Shaping a nanobody against a Streptomyces ricin B lectin domain

A proline in a surface loop of the target, a ricin B lectin domain-containing protein from Streptomyces, rests against both the framework and CDR2 of the starting nanobody. All structures and binding outcomes here come from computation rather than measurement.

Target: MAPIIPDGDYWIRNAAFEDLYVDLSGNSTAPNTPICGWELHKGANQKWHVTTTNGVNQYVIKSAAGDAFISQSDIRIYPPQIAGQPVPLQWSIEPVGENLFRIAFVYANGVITLPSNRKGTQLNLEEWIGERNQKWLFESA

Starting nanobody: QVQLQESGGGLVQPGGSLRLSCAASGSISSFNMLGWYRQPPGKQREWVATIFSNDAPFYADSVKGRFAISRDNAKNTVYLQMNDLKPEDTAVYYCNARKGIASSWGQGTQVTVSS

Here is the predicted structure of the unmutated complex.
Amino acid sequence: MAPIIPDGDYWIRNAAFEDLYVDLSGNSTAPNTPICGWELHKGANQKWHVTTTNGVNQYVIKSAAGDAFISQSDIRIYPPQIAGQPVPLQWSIEPVGENLFRIAFVYANGVITLPSNRKGTQLNLEEWIGERNQKWLFESA
Amino acid sequence: QVQLQESGGGLVQPGGSLRLSCAASGSISSFNMLGWYRQPPGKQREWVATIFSNDAPFYADSVKGRFAISRDNAKNTVYLQMNDLKPEDTAVYYCNARKGIASSWGQGTQVTVSS
Repeated sequence: MAPIIPDGDYWIRNAAFEDLYVDLSGNSTAPNTPICGWELHKGANQKWHVTTTNGVNQYVIKSAAGDAFISQSDIRIYPPQIAGQPVPLQWSIEPVGENLFRIAFVYANGVITLPSNRKGTQLNLEEWIGERNQKWLFESA
Repeated sequence: QVQLQESGGGLVQPGGSLRLSCAASGSISSFNMLGWYRQPPGKQREWVATIFSNDAPFYADSVKGRFAISRDNAKNTVYLQMNDLKPEDTAVYYCNARKGIASSWGQGTQVTVSS
């Protein structure tokens, strides 16, 4: 079977807050750098290398800015926050509508969520409830 | 729980090569992430390379193009081929196998790159 998302480079846009894209804050590859919603400027810190790890629906997502993978912050805050980390983490990317996907943590109940429409709001990991702010579009970069 | 044992470390001149092996006490095919980490003298352990179930490899930028991770499921072994070694590659190298939230570490093998 072909992968759900072809390997490639993407701008990743929130379905609820349609002008906000997944953004590695400050173009920094330092561990625990916040990953936030931000207006598209097409910099390296908004371009994501999406690569399947099982040929179907599991992926690693790496910043074009360097050694920063979409991952979980080590900072102990509930809900868990999304940050760039130097070590890859697997995500399940699953269709949830026409051109809409959720980005789910493989080992626990949680999806990447943009909790607010304020620019610079850090993404977090929340239980799937089907809201549009938990749904994403992958636009070829 | 799997037990991991690294081997293949040693002393090598800059520009040289080494191949590290990580022998597992059981099947490695059930782990979704197999990897290598290293701890340079006086520094924190850092990630080097990871291989996934479809054999997709990922590398830290500092080793990309010089190191190659692979695995042999029949031998329950993970490998790290290290080429064009530099003094900054000096470290204790650790094998890691991850299944879910559980992870197993080897005891490490010393790699020293010195003229």

Residues are numbered sequentially along each chain, not by an antibody scheme. Each trial mutates the running best, initially the starting nanobody, and is compared with it.

Q: In CDR1, N32 hydrogen-bonds to target Q90 and Y107. In CDR2, F58 packs against target T51, V60 and F69. What does N32D/F58R do?

A: The pair is predicted to be severely damaging and is dropped. No reliable pose emerges. Placing charges against uncharged partners may be costly, but neither mutation can be singled out.

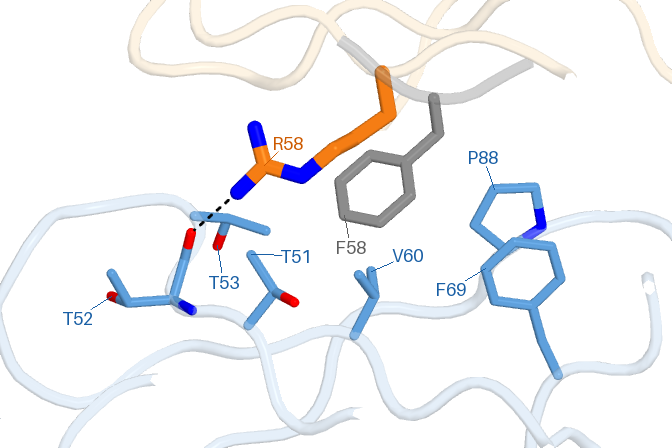
F58R near target T51, V60 and F69, with the old side chain gray, the new one orange and target residues blue. Here and below, any dashes link polar atoms that lie close in one sampled model; the discussion ignores those that don't recur across predictions.

Q: T50 in CDR2 lies against the target's proline, P88. How does T50V fare?

A: It is predicted to be advantageous and becomes the running best. Valine only grazes target V87 and P88, but the pose shifts: binder F52 reaches target L89, and binder N54 hydrogen-bonds to target Q58 and Q90. Replacing a hydroxyl with a methyl probably suits this nonpolar spot.

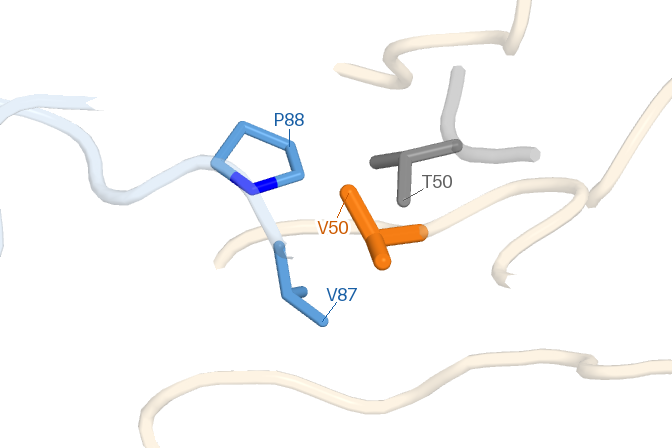
T50V beside target V87 and P88.

Q: R98 in CDR3 brushes target Q72 and D74. What follows from R98L?

A: This is a better predicted binder, and L98 is carried forward. Leucine lightly touches target L89 and F105, while binder N32 gains packing on F105 and a hydrogen bond to the target's V106 backbone. Removing a long, charged side chain may let these hydrophobic surfaces settle together.

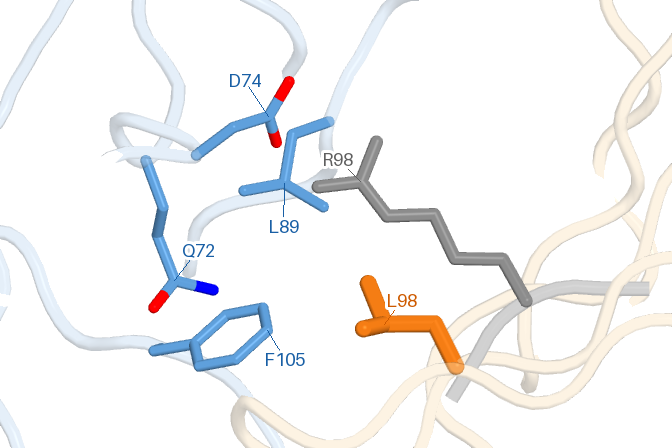
R98L among target Q72, D74, L89 and F105.

Q: S53 in CDR2 now packs against target Y107, and G100 in CDR3 skims target Q72 and F105. What about S53R/G100T?

A: The result is a much poorer predicted binder and is discarded. R53 still meets Y107 and T100 makes only faint contacts, but binder N32 loses its bond to target V106. Either mutation could be disturbing the neighboring loops.

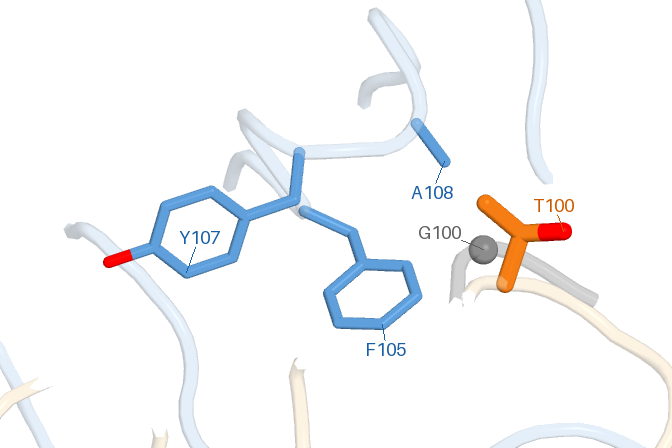
G100T near target F105, Y107 and A108.

Q: S103 in CDR3 has no lasting contact with the target. Does S103Q matter?

A: It is predicted to be tolerated, with no real change, so serine stays. Glutamine just reaches target D74, probably too lightly to count.

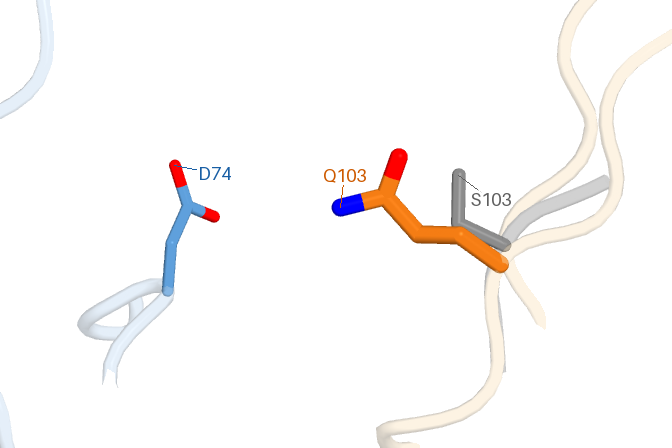
S103Q near target D74.

Q: G100 has only glancing contact with target Q72 and F105. What happens with G100Y?

A: Predicted binding is about the same, and glycine is retained. Tyrosine packs against target F105, A108, G110 and L125, and its backbone hydrogen-bonds to target Q72. There is evidently room for a ring, yet added contact need not bring a gain.

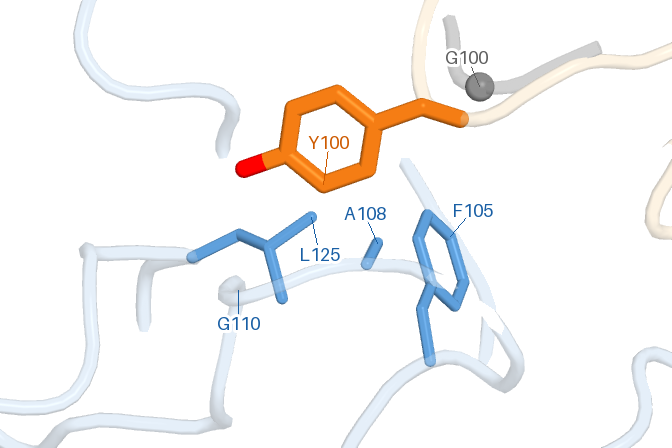
G100Y with target F105, A108, G110 and L125.

Q: D55 in CDR2 hydrogen-bonds through its backbone to target N54. What is the effect of D55G?

A: The mutation is predicted to be highly damaging and is not kept. Glycine makes no steady contact, and binder N32 loses its bond to target V106. Although glycine has the same backbone groups, its flexibility may loosen the loop that positions them.

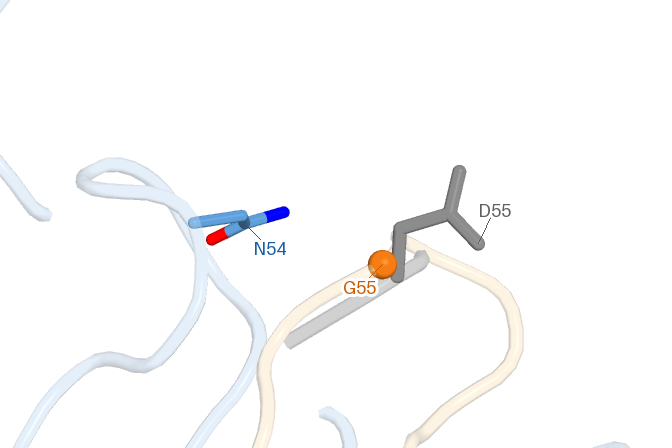
D55G beside target N54.

Q: Binder V50 by now packs against target V87 and P88. How does V50L compare?

A: Leucine gives a far poorer predicted binder, so valine remains. The complex has no dependable pose. The space probably fits a compact side chain, and leucine may be too long despite being hydrophobic.

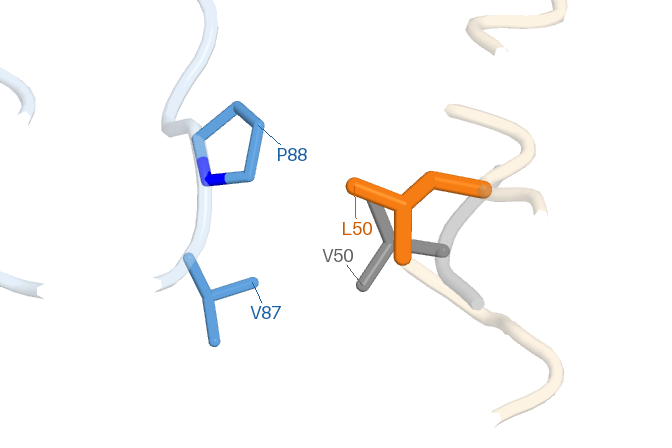
V50L beside target V87 and P88.

Q: Binder V50 rests on target V87 and P88, while A102 in CDR3 has no steady partner. What does V50T/A102D bring?

A: Together they are predicted to be very damaging, and both are dropped. The pose shifts, T50 only grazes P88, and D102 finds no partner. This agrees with the earlier preference for valine, though the new charge may contribute.

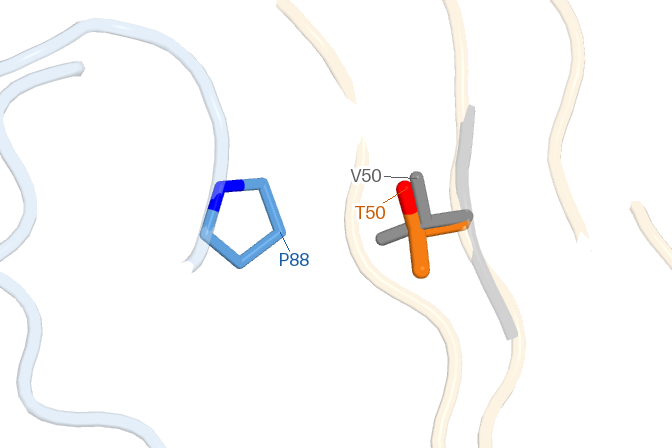
V50T near target P88, with the old binder laid onto the new pose.

Q: I101 in CDR3 packs against target P80. How does I101Y do?

A: Tyrosine is predicted to be tolerated but no better, so isoleucine stays. It keeps P80, adds target Q72, F105, A108 and L125, and hydrogen-bonds to the target's G110 backbone. The contacts do not explain why this brings no benefit.

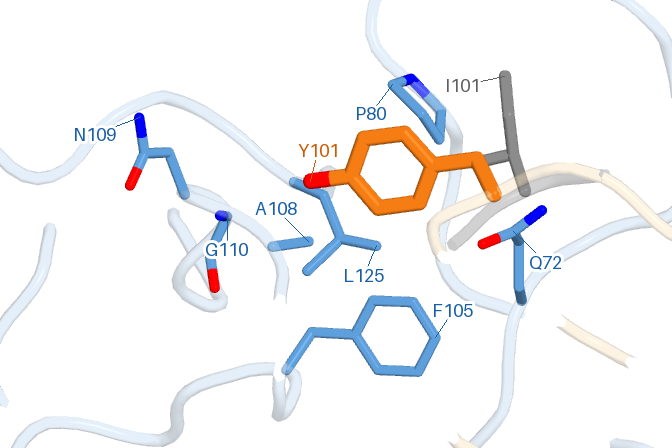
I101Y with target Q72, P80, F105, A108, G110 and L125.

Q: Binder S53 sits against target Y107. What comes of S53M?

A: Predicted binding hardly moves, and the running best is unchanged. Methionine also packs on Y107, suggesting that length alone is no obstacle here.

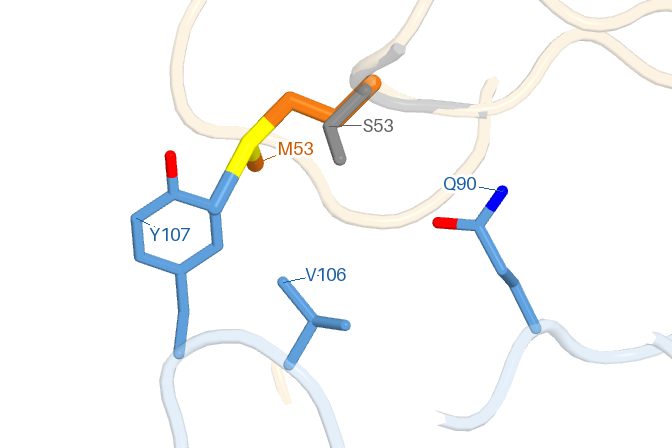
S53M near target Q90, V106 and Y107.

Q: F31 in CDR1 brushes target Y107, and binder F58 now packs against target T53, V60 and P88. What does F31Y/F58W do?

A: The pair is predicted to be advantageous and joins the running best. Y31 still only brushes Y107. W58 keeps the phenylalanine's partners and adds target T51, while binder F52 gains target T53. The broader ring may cover this patch better, although this trial alone cannot separate the mutations.

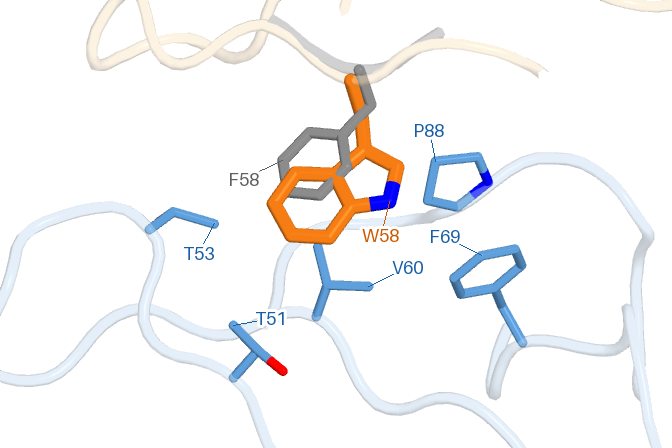
F58W with target T51, T53, V60, F69 and P88.

Q: Binder N32 packs against target F105 and Y107 and hydrogen-bonds to the target's V106 backbone. How does N32M fare?

A: It makes a poorer predicted binder, and asparagine is kept. Methionine holds both aromatic contacts and adds target L89, but lacks the hydrogen bond. The extra packing apparently cannot replace that polar anchor.

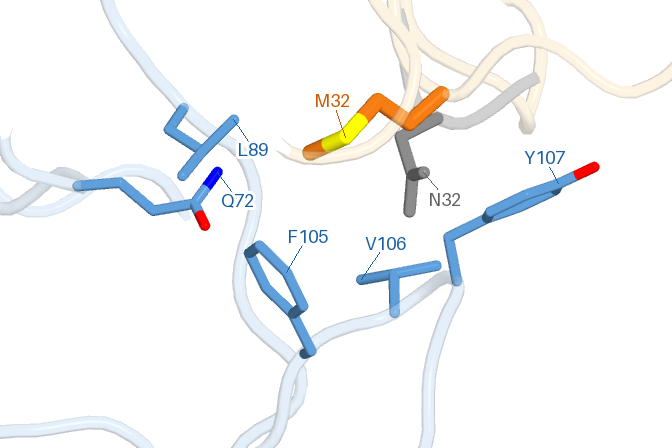
N32M among target L89, F105, V106 and Y107.

Q: Binder W58 spans target T51, T53, V60 and P88. What happens with W58F, leaving binder Y31 in place?

A: This is predicted to be strongly damaging, so tryptophan stays. Phenylalanine misses T51, and binder F52 loses target T53. With position 58 now isolated, tryptophan appears to account for the earlier pair's gain, probably through its wider reach.

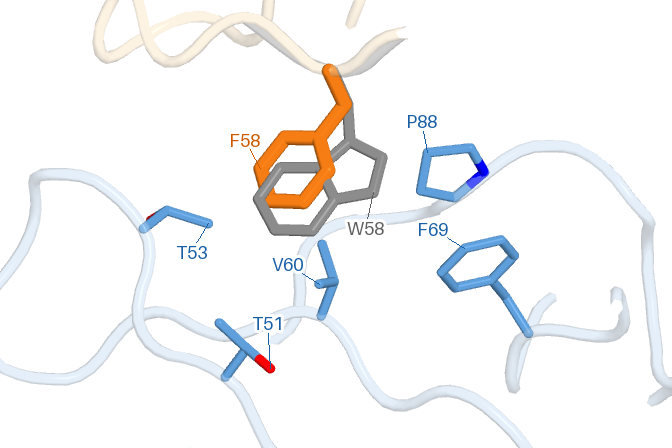
W58F with target T51, T53, V60, F69 and P88.

Q: Binder N54 in CDR2 hydrogen-bonds to target T53, Q58 and Q90. What is the outcome of N54T?

A: Threonine yields a much poorer predicted binder and is set aside. It packs against target N54 and Q58 but keeps only the bond to Q90. A short hydroxyl side chain probably cannot bridge the partners that an amide can.

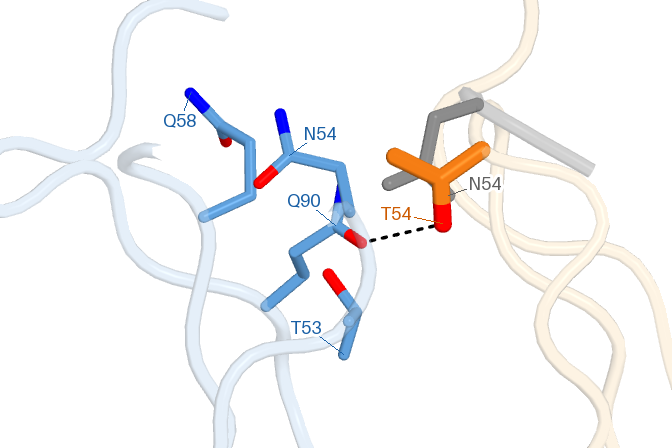
N54T among target T53, N54, Q58 and Q90.

Q: Starting again from binder N54 and its bonds to target T53, Q58 and Q90, what does N54F do?

A: It is predicted to be severely damaging and is not adopted. No trustworthy pose is found. The ring cannot reproduce those hydrogen bonds and may also crowd this polar site.

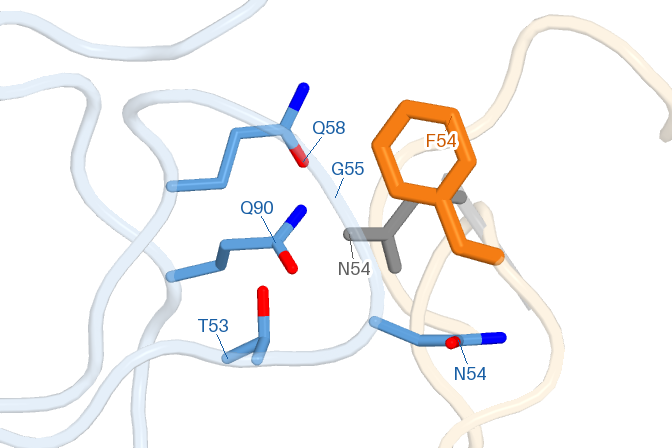
N54F near target T53, N54, Q58 and Q90.

The overall best design carries F31Y/T50V/F58W/R98L. It is a far better predicted binder than the start, with a confidently modelled interface.

Final nanobody: QVQLQESGGGLVQPGGSLRLSCAASGSISSYNMLGWYRQPPGKQREWVAVIFSNDAPWYADSVKGRFAISRDNAKNTVYLQMNDLKPEDTAVYYCNALKGIASSWGQGTQVTVSS

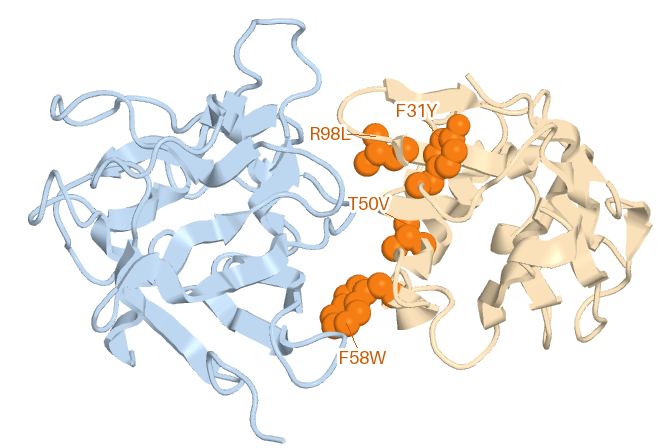
The final complex, with the target pale blue, the binder pale orange and side chains that differ from the start as orange spheres.

The predictions favor a binder that covers target P88 and its neighbors with well-fitted nonpolar side chains. Binder W47 lies along target P86, V87 and P88, and binder F52 covers target T53, V60 and P88 through Q90. Binder position 58 favors tryptophan, which reaches target T51. Position 50 favors compact valine, and position 98 prefers leucine to arginine near target L89 and F105.

Around this core, the predictions favor asparagine at binder position 54, bonded to target T53, Q58 and Q90, and at position 32, bonded to the target's V106 backbone beside F105 and Y107. They argue against replacing these amides, lengthening V50, shrinking W58 or putting glycine at binder position 55. Larger side chains can be accommodated at binder positions 53, 100, 101 and 103, but bulk there brings no predicted gain.